# Tuning a minibinder against a lipoate–protein ligase

The surface this binder covers runs from the edge of a β-sheet onto a neighbouring helix, with charged side chains around a hydrophobic middle. It belongs to a lipoate–protein ligase from Methanosarcinales, and the sequence here may be a single domain of that protein.

Target: MSRRIGLYKSRGGLIRCEVTLDRDRIRDIILSGDFFLYPEDALIHVTDALYGLSIRSREALVRAIENVYAEYGIISPGCEPADFVSAIRDAIKEENEGVTGEWMSGV

Starting binder, 81 residues: GPRVVRLKIGILVRKDKNGEPVLRVLIWLEYDDGRSREVILDRFPSAEEAIREVENNPELTPEMKEKVKRVIREDAEYLLQ

The predicted pose of the binder on its target:
């Protein structure tokens, strides 16, 4: 399984991710960037929420991060849960573009 | 004793009080007995200093040290420029 790198420029900074998939599920993910994120350990909670999730559902990925934001009171000016998912989508772009032709459009 | 079975890593570039970039490296260790531990390594002015701190951390196995150091090196090219 190869590492996939994704980048997304949010209003609050660059989001970089490194994703390893096991079929369509996130086996490993590393998040990094120059955005503001509070509390100081919030990034690990966002990362933890994504482990094992399917990449087939954008909404499920966003919801998982939204739940973590609510649970831990995460503050990230200019950086939204959907922005992390955009970085993930960029990382899997090659597979996603082929799969997008096969997927039902977000349903 | 318990063994680490999962390593989670996060890296943020932050600014110090003088506006100079510094790295925060976040490490989460999950053990085979179900425990977990956070390690926050903060305020490094360079990837090289962060790598040295990782190398000297007694809580990390050699395999984990190599993974964290690789991630720091790769992310520094994007984030510290």
């Amino acid at each position: 399984m190869s590492r996939r790198i994704g980048l997304y420029k949010s209003r609050g900074g660059l989001i970089r991710c490194e994703v390893t998939l096991d079929r369509d599920r996130i086996r490993d993910i590393i998040l990094s960037g120059d955005f503001f994120l509070y509390p100081e350990d919030a990034l690990i909670h966002v990362t933890d929420a994504l482990y094992g999730l399917s990449i087939r559902s954008r909404e499920a990925l966003v919801r998982a991060i939204e739940n973590v934001y609510a649970e831990y009171g995460i503050i990230s000016p200019g950086c939204e849960p959907a922005d992390f998912v955009s970085a993930i989508r960029d990382a899997i772009k090659e597979e996603n573009e082929g799969v997008t032709g096969e997927w039902m459009s977000g349903v | 004793g318990p063994r680490v079975v999962r390593l989670k890593i996060g890296i943020l570039v932050r600014k110090d009080k003088n506006g100079e970039p510094v790295l925060r490296v976040l490490i989460w260790l999950e053990y085979d007995d179900g425990r977990s531990r956070e390690v926050i390594l903060d305020r490094f002015p360079s990837a090289e200093e962060a790598i040295r701190e990782v190398e000297n951390n007694p809580e990390l196995t050699p395999e984990m040290k190599e993974k964290v150091k690789r991630v720091i090196r790769e992310d520094a090219e994007y984030l510290l420029q």

The binder's first strand pairs with the target's sheet edge, its second and third strands face the target's helix, and its second helix lies across the sheet. All structures and outcomes here are predictions, with no affinity measurements behind them. Every mutation is in the binder, and each trial is built on and compared with the best design so far.

## Trial 1

Q: What does Asp75→Asn do in the second helix?

A: It is predicted to be beneficial, and Asn75 is carried forward. Asp75 forms a salt bridge with target Arg16 and a hydrogen bond to target Ser32, while Asn keeps only the hydrogen bond. A neutral residue may be cheaper to bury against this sheet than a carboxylate.

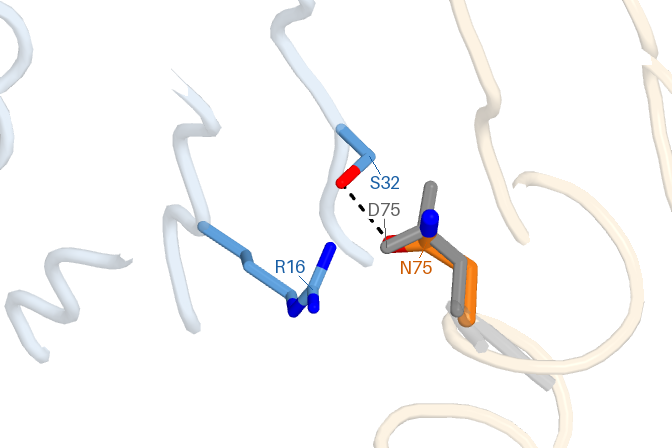
Asp75→Asn beside target Arg16 and Ser32, with the old side chain gray, the new one orange and the target's residues blue. Here and below, any dashes link polar atoms that lie close in one sampled model; a bond that most other predictions lack is treated as absent in the text.

## Trial 2

Q: How does Gly10→Phe + Leu79→Gln fare?

A: Computed binding falls sharply, and no reliable pose emerges. Gly10, in the first strand, grazes target Leu31, Leu43 and Ile44, where a ring may not fit. Leu79, in the second helix, rests on target Leu14 and Gly33, which may suit Gln poorly. Either mutation could be responsible.

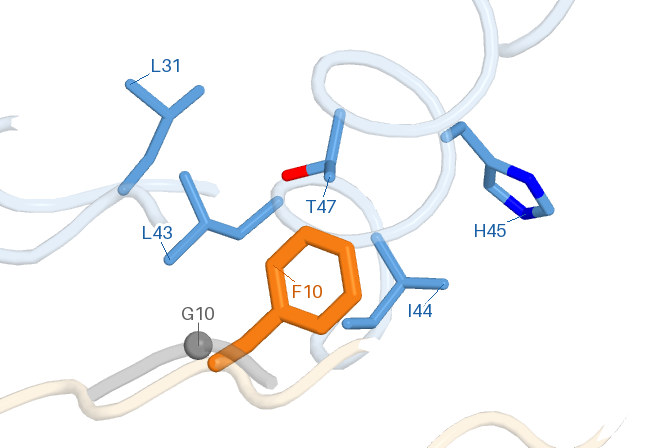
Gly10→Phe overlaid on the earlier pose, near target Leu31, Leu43 and Ile44.

## Trial 3

Q: What about Arg70→Gln + Tyr78→Trp, both in the second helix?

A: The pair scores far below the best design so far. Arg70 forms a salt bridge with target Glu18 and lies against target Arg3, whereas Gln finds no lasting partner. Tyr78 only brushes target Arg16, while Trp spreads over target Leu14, Arg16, Ser32 and Gly33. Binder Ile9 also leaves target Ile30. The broader contact at 78 does not deliver a better design.

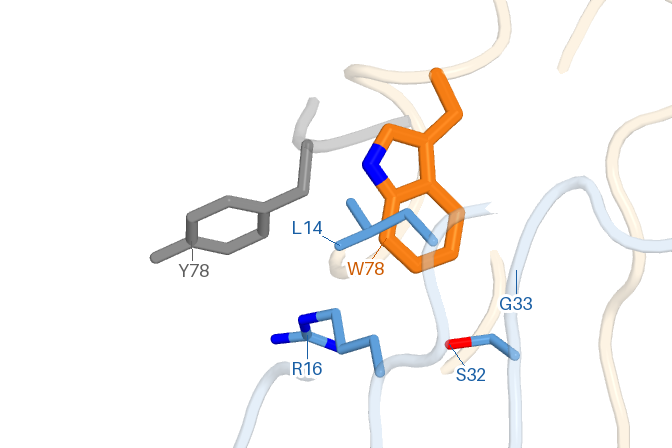
Tyr78→Trp with target Leu14, Arg16, Ser32 and Gly33, the old binder overlaid on the new pose.

## Trial 4

Q: What happens with Leu12→Tyr in the first strand?

A: It is predicted to be strongly deleterious, leaving the binder's placement uncertain. Leu12 nestles against target Phe35 and Leu43. This hydrophobic spot probably cannot accommodate a longer, rigid side chain with a polar tip.

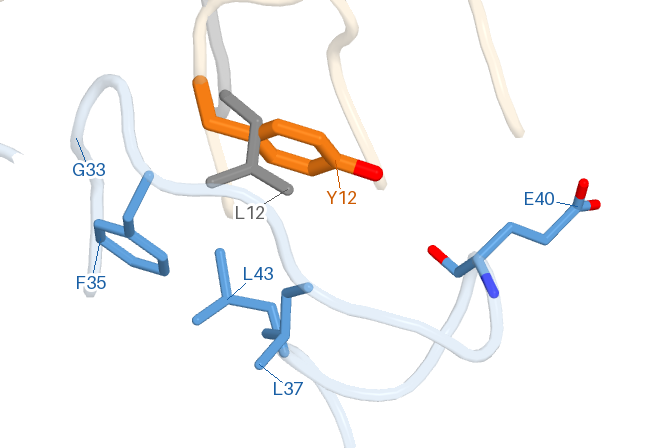
Leu12→Tyr overlaid on the earlier pose, near target Phe35, Leu37 and Leu43.

## Trial 5

Q: How does Arg6→Glu + Glu30→Gln compare?

A: It scores much lower, with no dependable model of the complex. Arg6, in the first strand, leans on target Tyr51, and Glu30, in the second, sits near the like-charged target Asp48. Gln should ease that repulsion, but Glu6 brings new negative charge to the same area and shortens the chain that meets the ring.

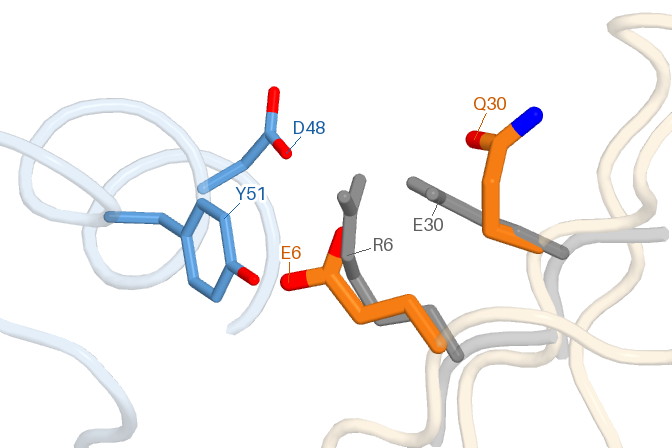
Arg6→Glu + Glu30→Gln overlaid on the earlier pose, with target Asp48 and Tyr51.

## Trial 6

Q: What follows from Ile11→Ser + Arg70→Phe?

A: Predicted binding drops steeply, and the binder has no clear docking position. Ile11 pairs its backbone with target Leu31 and Gly33. Ser could make the same hydrogen bonds but favors a strand less, while Phe70 cannot replace the salt bridge to target Glu18. Both may contribute.

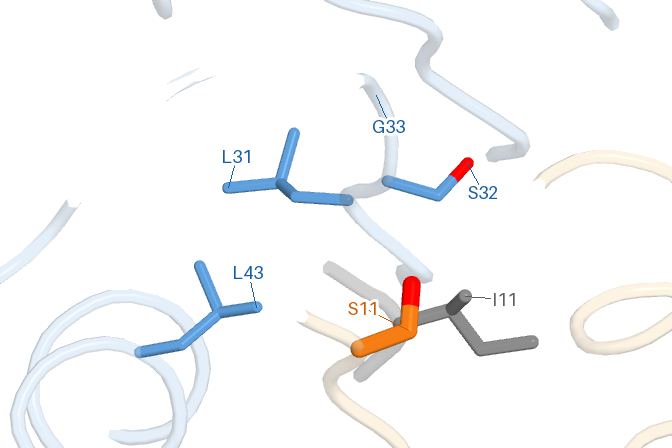
Ile11→Ser beside target Leu31, Ser32, Gly33 and Leu43.

## Trial 7

Q: What is the effect of Glu74→Arg + Leu79→Arg?

A: The combination is predicted to be highly deleterious and yields no trustworthy pose. Glu74 forms salt bridges with target Arg3 and Arg16, so Arg there would face its own charge. Arg79 would also put a charge where Leu covers target Leu14 and Gly33.

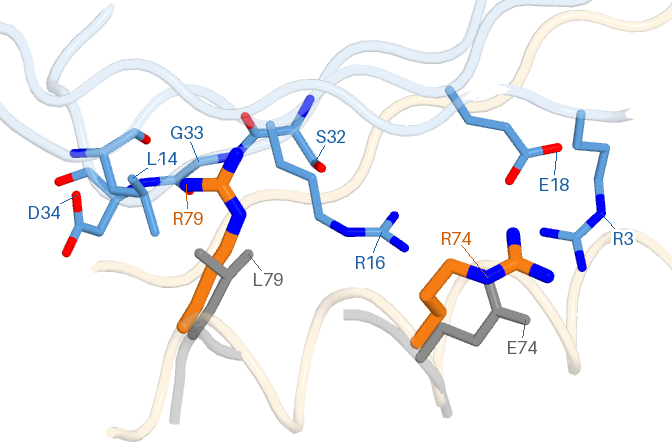
Glu74→Arg + Leu79→Arg overlaid on the earlier pose, near target Arg3, Leu14, Arg16 and Gly33.

## Trial 8

Q: Where does Glu38→Ile + Glu74→Pro land?

A: It scores far below the best design so far, and the complex cannot be modelled with confidence. Ile38 would remove a third-strand acid from beside target Asp41, which looks helpful. Pro74, however, lacks the backbone NH a helix needs, and may distort the second helix as well as giving up its position's salt bridges.

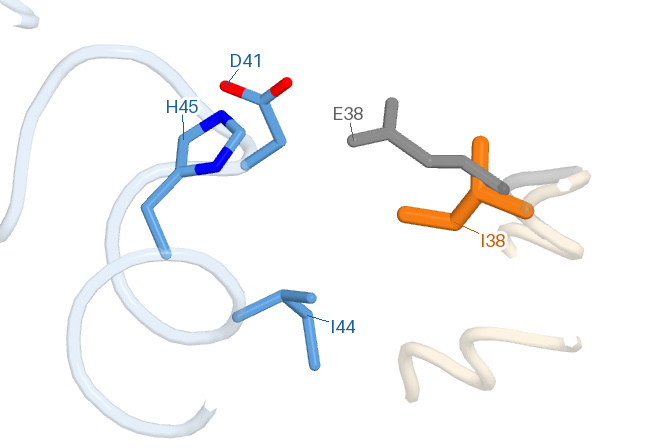
Glu38→Ile overlaid on the earlier pose, near target Asp41, Ile44 and His45.

## Trial 9

Q: What does Arg70→Asp do alone?

A: Computed binding goes down a long way. Asp holds no persistent target contact, the salt bridge to target Glu18 disappears, and binder Ile9 again leaves target Ile30. New contacts, such as binder Arg14 on target Phe36, do not compensate. Together with the Gln and Phe variants, this suggests that a long, positive side chain is worth having here despite nearby target Arg3.

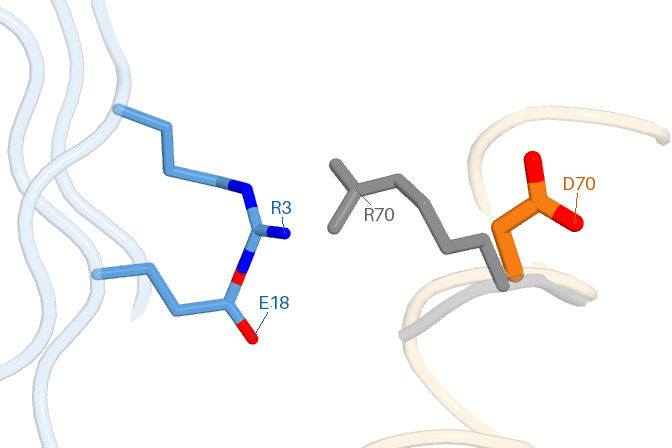
Arg70→Asp with target Arg3 and Glu18.

## Trial 10

Q: How about Val13→Tyr + Asn75→Phe?

A: These are predicted to be very deleterious together. Tyr13 keeps the first strand's backbone pairing with target Gly33 and adds contact with target Asp34. Phe75 trades the hydrogen bond to target Ser32 for contact with Ser32 and Gly33, while binder Leu79 loses touch with Gly33. The ring at 75 may be crowding its neighbour.

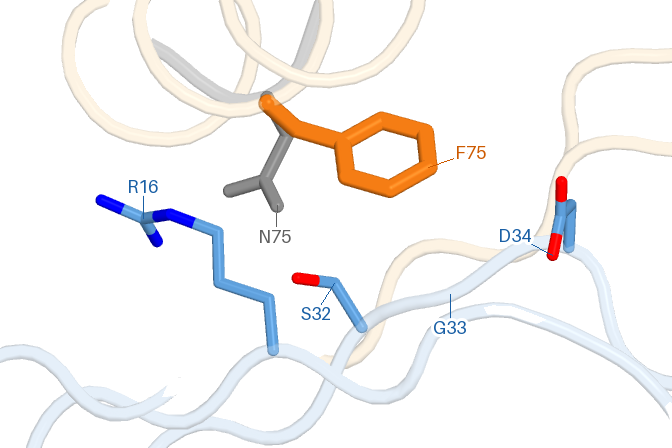
Asn75→Phe with target Arg16, Ser32, Gly33 and Asp34.

## Trial 11

Q: What comes of Ile11→Thr + Leu26→Glu?

A: Computed binding goes down. Thr11, β-branched like Ile, preserves the backbone bonds to target Leu31 and Gly33. In the second strand, Leu26 rests on target Ile44, but Glu only skims target Glu40 and Leu43. Swapping hydrophobic contact for a charge near another acid is a plausible cause, though this trial does not isolate it.

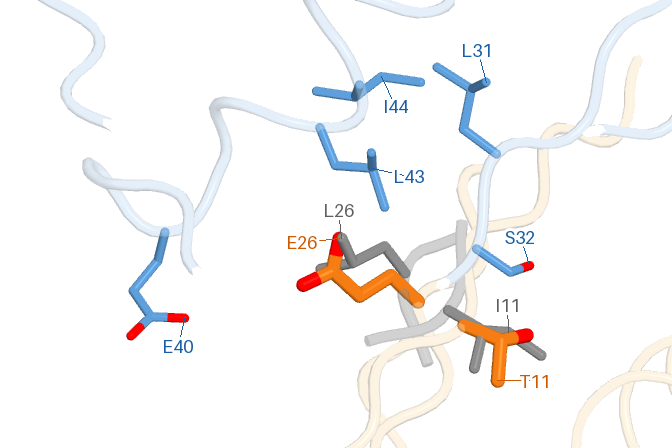
Ile11→Thr + Leu26→Glu with target Leu31, Ser32, Glu40, Leu43 and Ile44.

## Trial 12

Q: What does Lys67→Tyr change in the second helix?

A: The variant scores far lower. Lys67 forms a salt bridge with target Asp28, whereas Tyr makes only glancing contact with target Asp28 and Ile30. The binder shifts, and its Arg70 and Glu74 lose contacts with target Arg3 and Arg16 respectively. The lysine's charge appears to help position the helix.

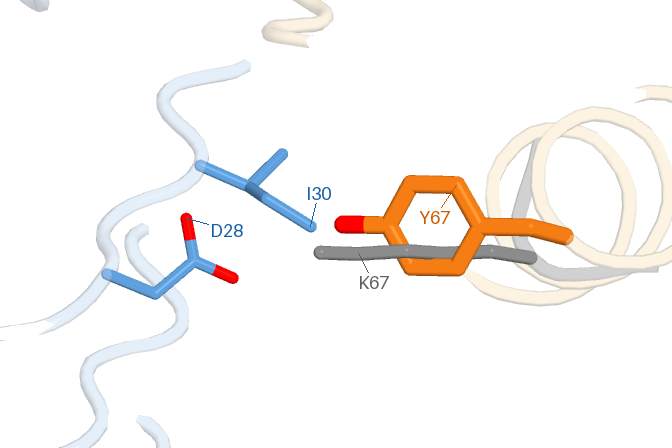
Lys67→Tyr with target Asp28 and Ile30.

## Trial 13

Q: How does the design respond to Arg6→Val?

A: Predicted binding is much weaker. Arg6 lies against target Tyr51, but Val keeps no steady hold on the target and the pose moves. Val suits strands in general, yet here, as with Glu earlier, the reach or charge of arginine is probably missed.

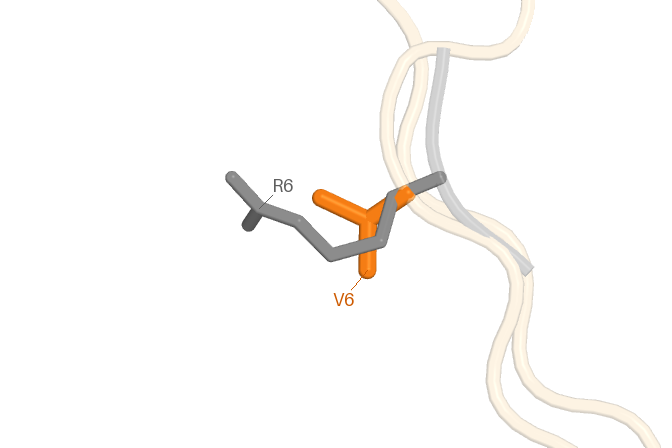
Arg6→Val, the old binder overlaid on the new pose, with no target residue close enough to draw.

## Trial 14

Q: What is the result of Asn75→Tyr?

A: It is predicted to be strongly deleterious. In place of Asn's hydrogen bond to target Ser32, Tyr contacts target Arg16, Ser32 and Gly33 and hydrogen-bonds to the Gly33 backbone. As with Phe75, though, binder Leu79 comes off Gly33. An aromatic ring seems too bulky here, whatever contacts it adds.

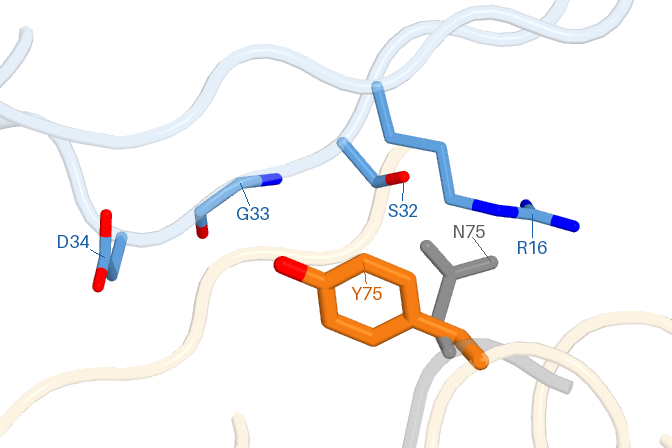
Asn75→Tyr with target Arg16, Ser32, Gly33 and Asp34.

## Trial 15

Q: What happens with Glu74→Asp?

A: It is predicted to be neutral and is not adopted. The shorter acid loses the salt bridges to target Arg3 and Arg16 and stays near target Glu18, while binder Asn75 gains a hydrogen bond to Arg16. Those bridges may contribute little, or the new bond may offset their loss.

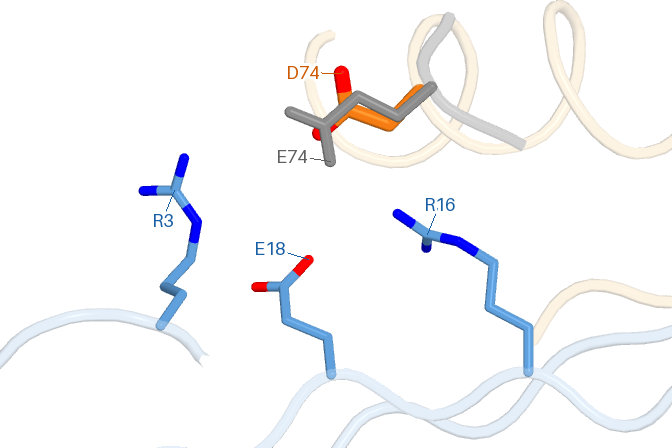
Glu74→Asp with target Arg3, Arg16 and Glu18.

## Trial 16

Q: How does Trp28→Arg fare in the second strand?

A: Computed binding goes up, and Arg28 is carried forward. Both side chains lie against target Ile44, and binder Asn75 gains a hydrogen bond to target Arg16. The contacts do not clearly explain the gain, though a positive charge may suit the acidic surroundings of the target's helix.

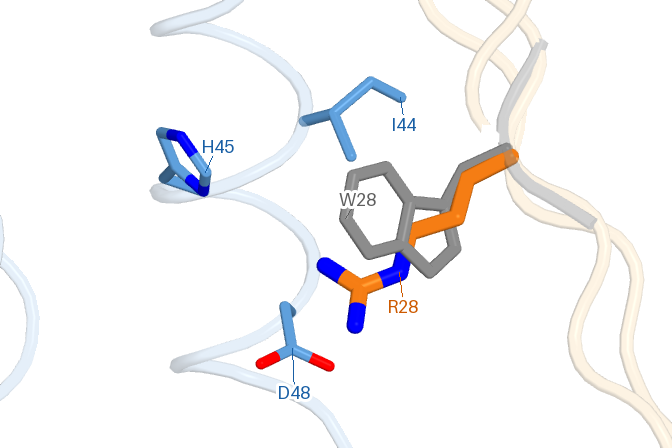
Trp28→Arg with target Ile44, His45 and Asp48.

## Trial 17

Q: What about Leu79→Ile?

A: It scores below the best design so far. Ile keeps the contact with target Gly33 and adds target Asp34, but binder Asn75 loses its hydrogen bond to target Arg16. Branching closer to the backbone may alter how the helix end sits on the sheet.

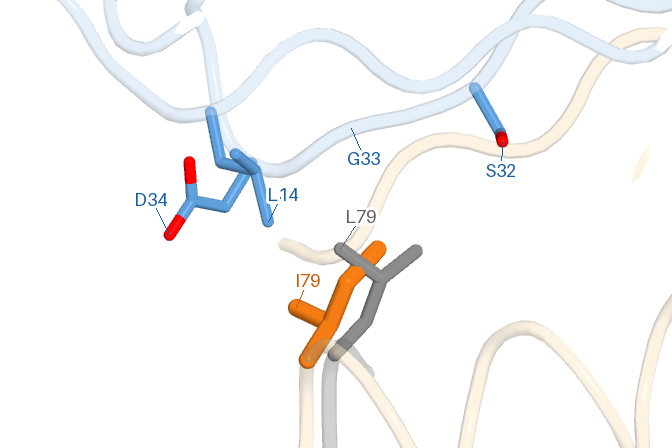
Leu79→Ile with target Leu14, Ser32, Gly33 and Asp34.

## Trial 18

Q: What does Arg24→Tyr + Tyr78→Asp do?

A: Computed binding plunges, and no convincing pose is found. Arg24, in the second strand, touches target Glu40, while Tyr78 now rests on target Leu7 and Arg16. The mutations remove a positive charge beside an acid and replace a ring with a small carboxylate, and either could matter.

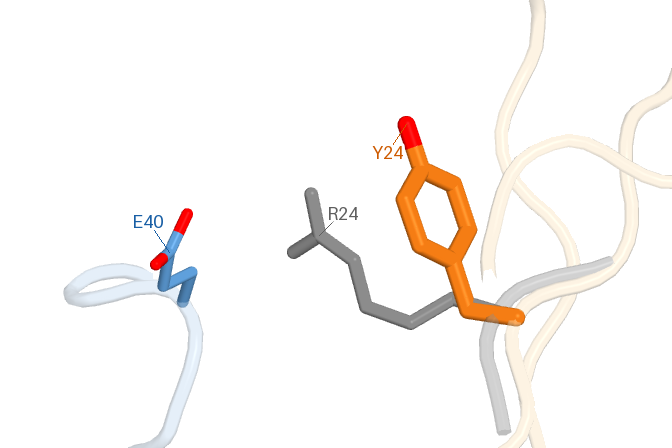
Arg24→Tyr overlaid on the earlier pose, near target Glu40.

## Trial 19

Q: And Arg24→Tyr + Asn75→Val?

A: This pair scores above the best design so far, and both mutations are kept. Tyr24 gives up the contact with target Glu40 without finding another. Val75 exchanges hydrogen bonds to target Arg16 and Ser32 for close contact with Ser32. Binder Leu12 gains target Gly33 and Leu37, binder Lys8 moves from target Tyr51 to Ile44, and binder Leu26 and Arg28 lose contact with target Leu43 and Ile44 respectively.

A compact nonpolar residue at 75 may let the binder settle better, but neither mutation can be credited alone. Tyr24's presence here does make Asp78 the likelier culprit in trial 18.

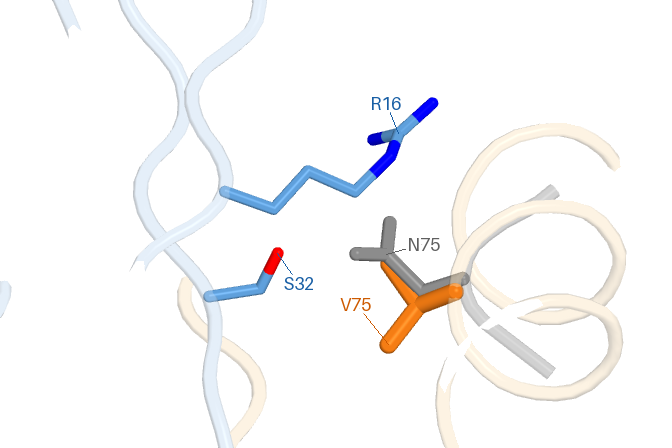
Asn75→Val with target Arg16 and Ser32.

## What this target wants from a binder

The best design overall comes from trial 19. It carries Arg24→Tyr + Trp28→Arg + Asp75→Val, scores far above the start and has a confidently predicted interface.

Final binder: GPRVVRLKIGILVRKDKNGEPVLYVLIRLEYDDGRSREVILDRFPSAEEAIREVENNPELTPEMKEKVKRVIREVAEYLLQ

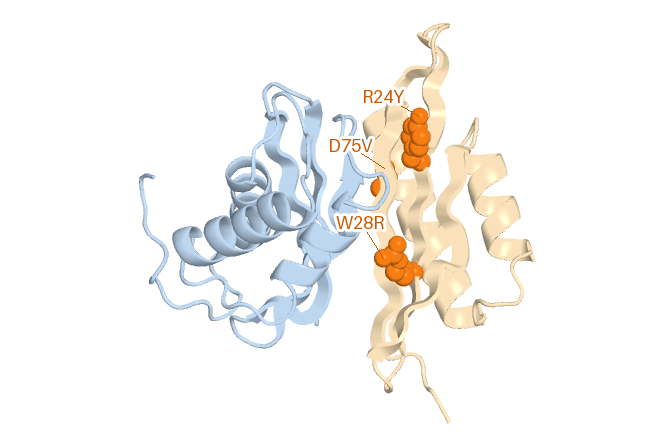
The whole final complex, with the target pale blue, the binder pale orange and side chains that differ from the start as orange spheres.

The predictions favor an intact strand pairing, with binder Ile11 and Val13 bonded through their backbones to the target's Leu31–Gly33 edge. Around it, they favor aliphatic side chains: binder Leu12 against target Phe35, Leu37 and Leu43, binder Leu26 on target Ile44, and binder Leu79 over target Leu14 and Gly33. Position 75 does best small and uncharged. Binder Gly10 and Tyr78 seem worth keeping, though neither is tested alone.

At the rim, the models prefer long, positive side chains. Binder Arg6 meets target Tyr51, binder Lys67 pairs with target Asp28, and binder Arg70 pairs with target Glu18. In the final model, binder Lys8 and Arg28 also form salt bridges with target Asp48 and Asp41 respectively. Position 74 accepts either acid.

The predictions disfavor aromatic rings at binder positions 12 and 75 and the loss of the basic residues at 6, 67 and 70. Paired mutations also caution against proline in the second helix and charges on the hydrophobic contacts. On this surface, a larger side chain that touches more of the target often scores lower than a smaller one that fits.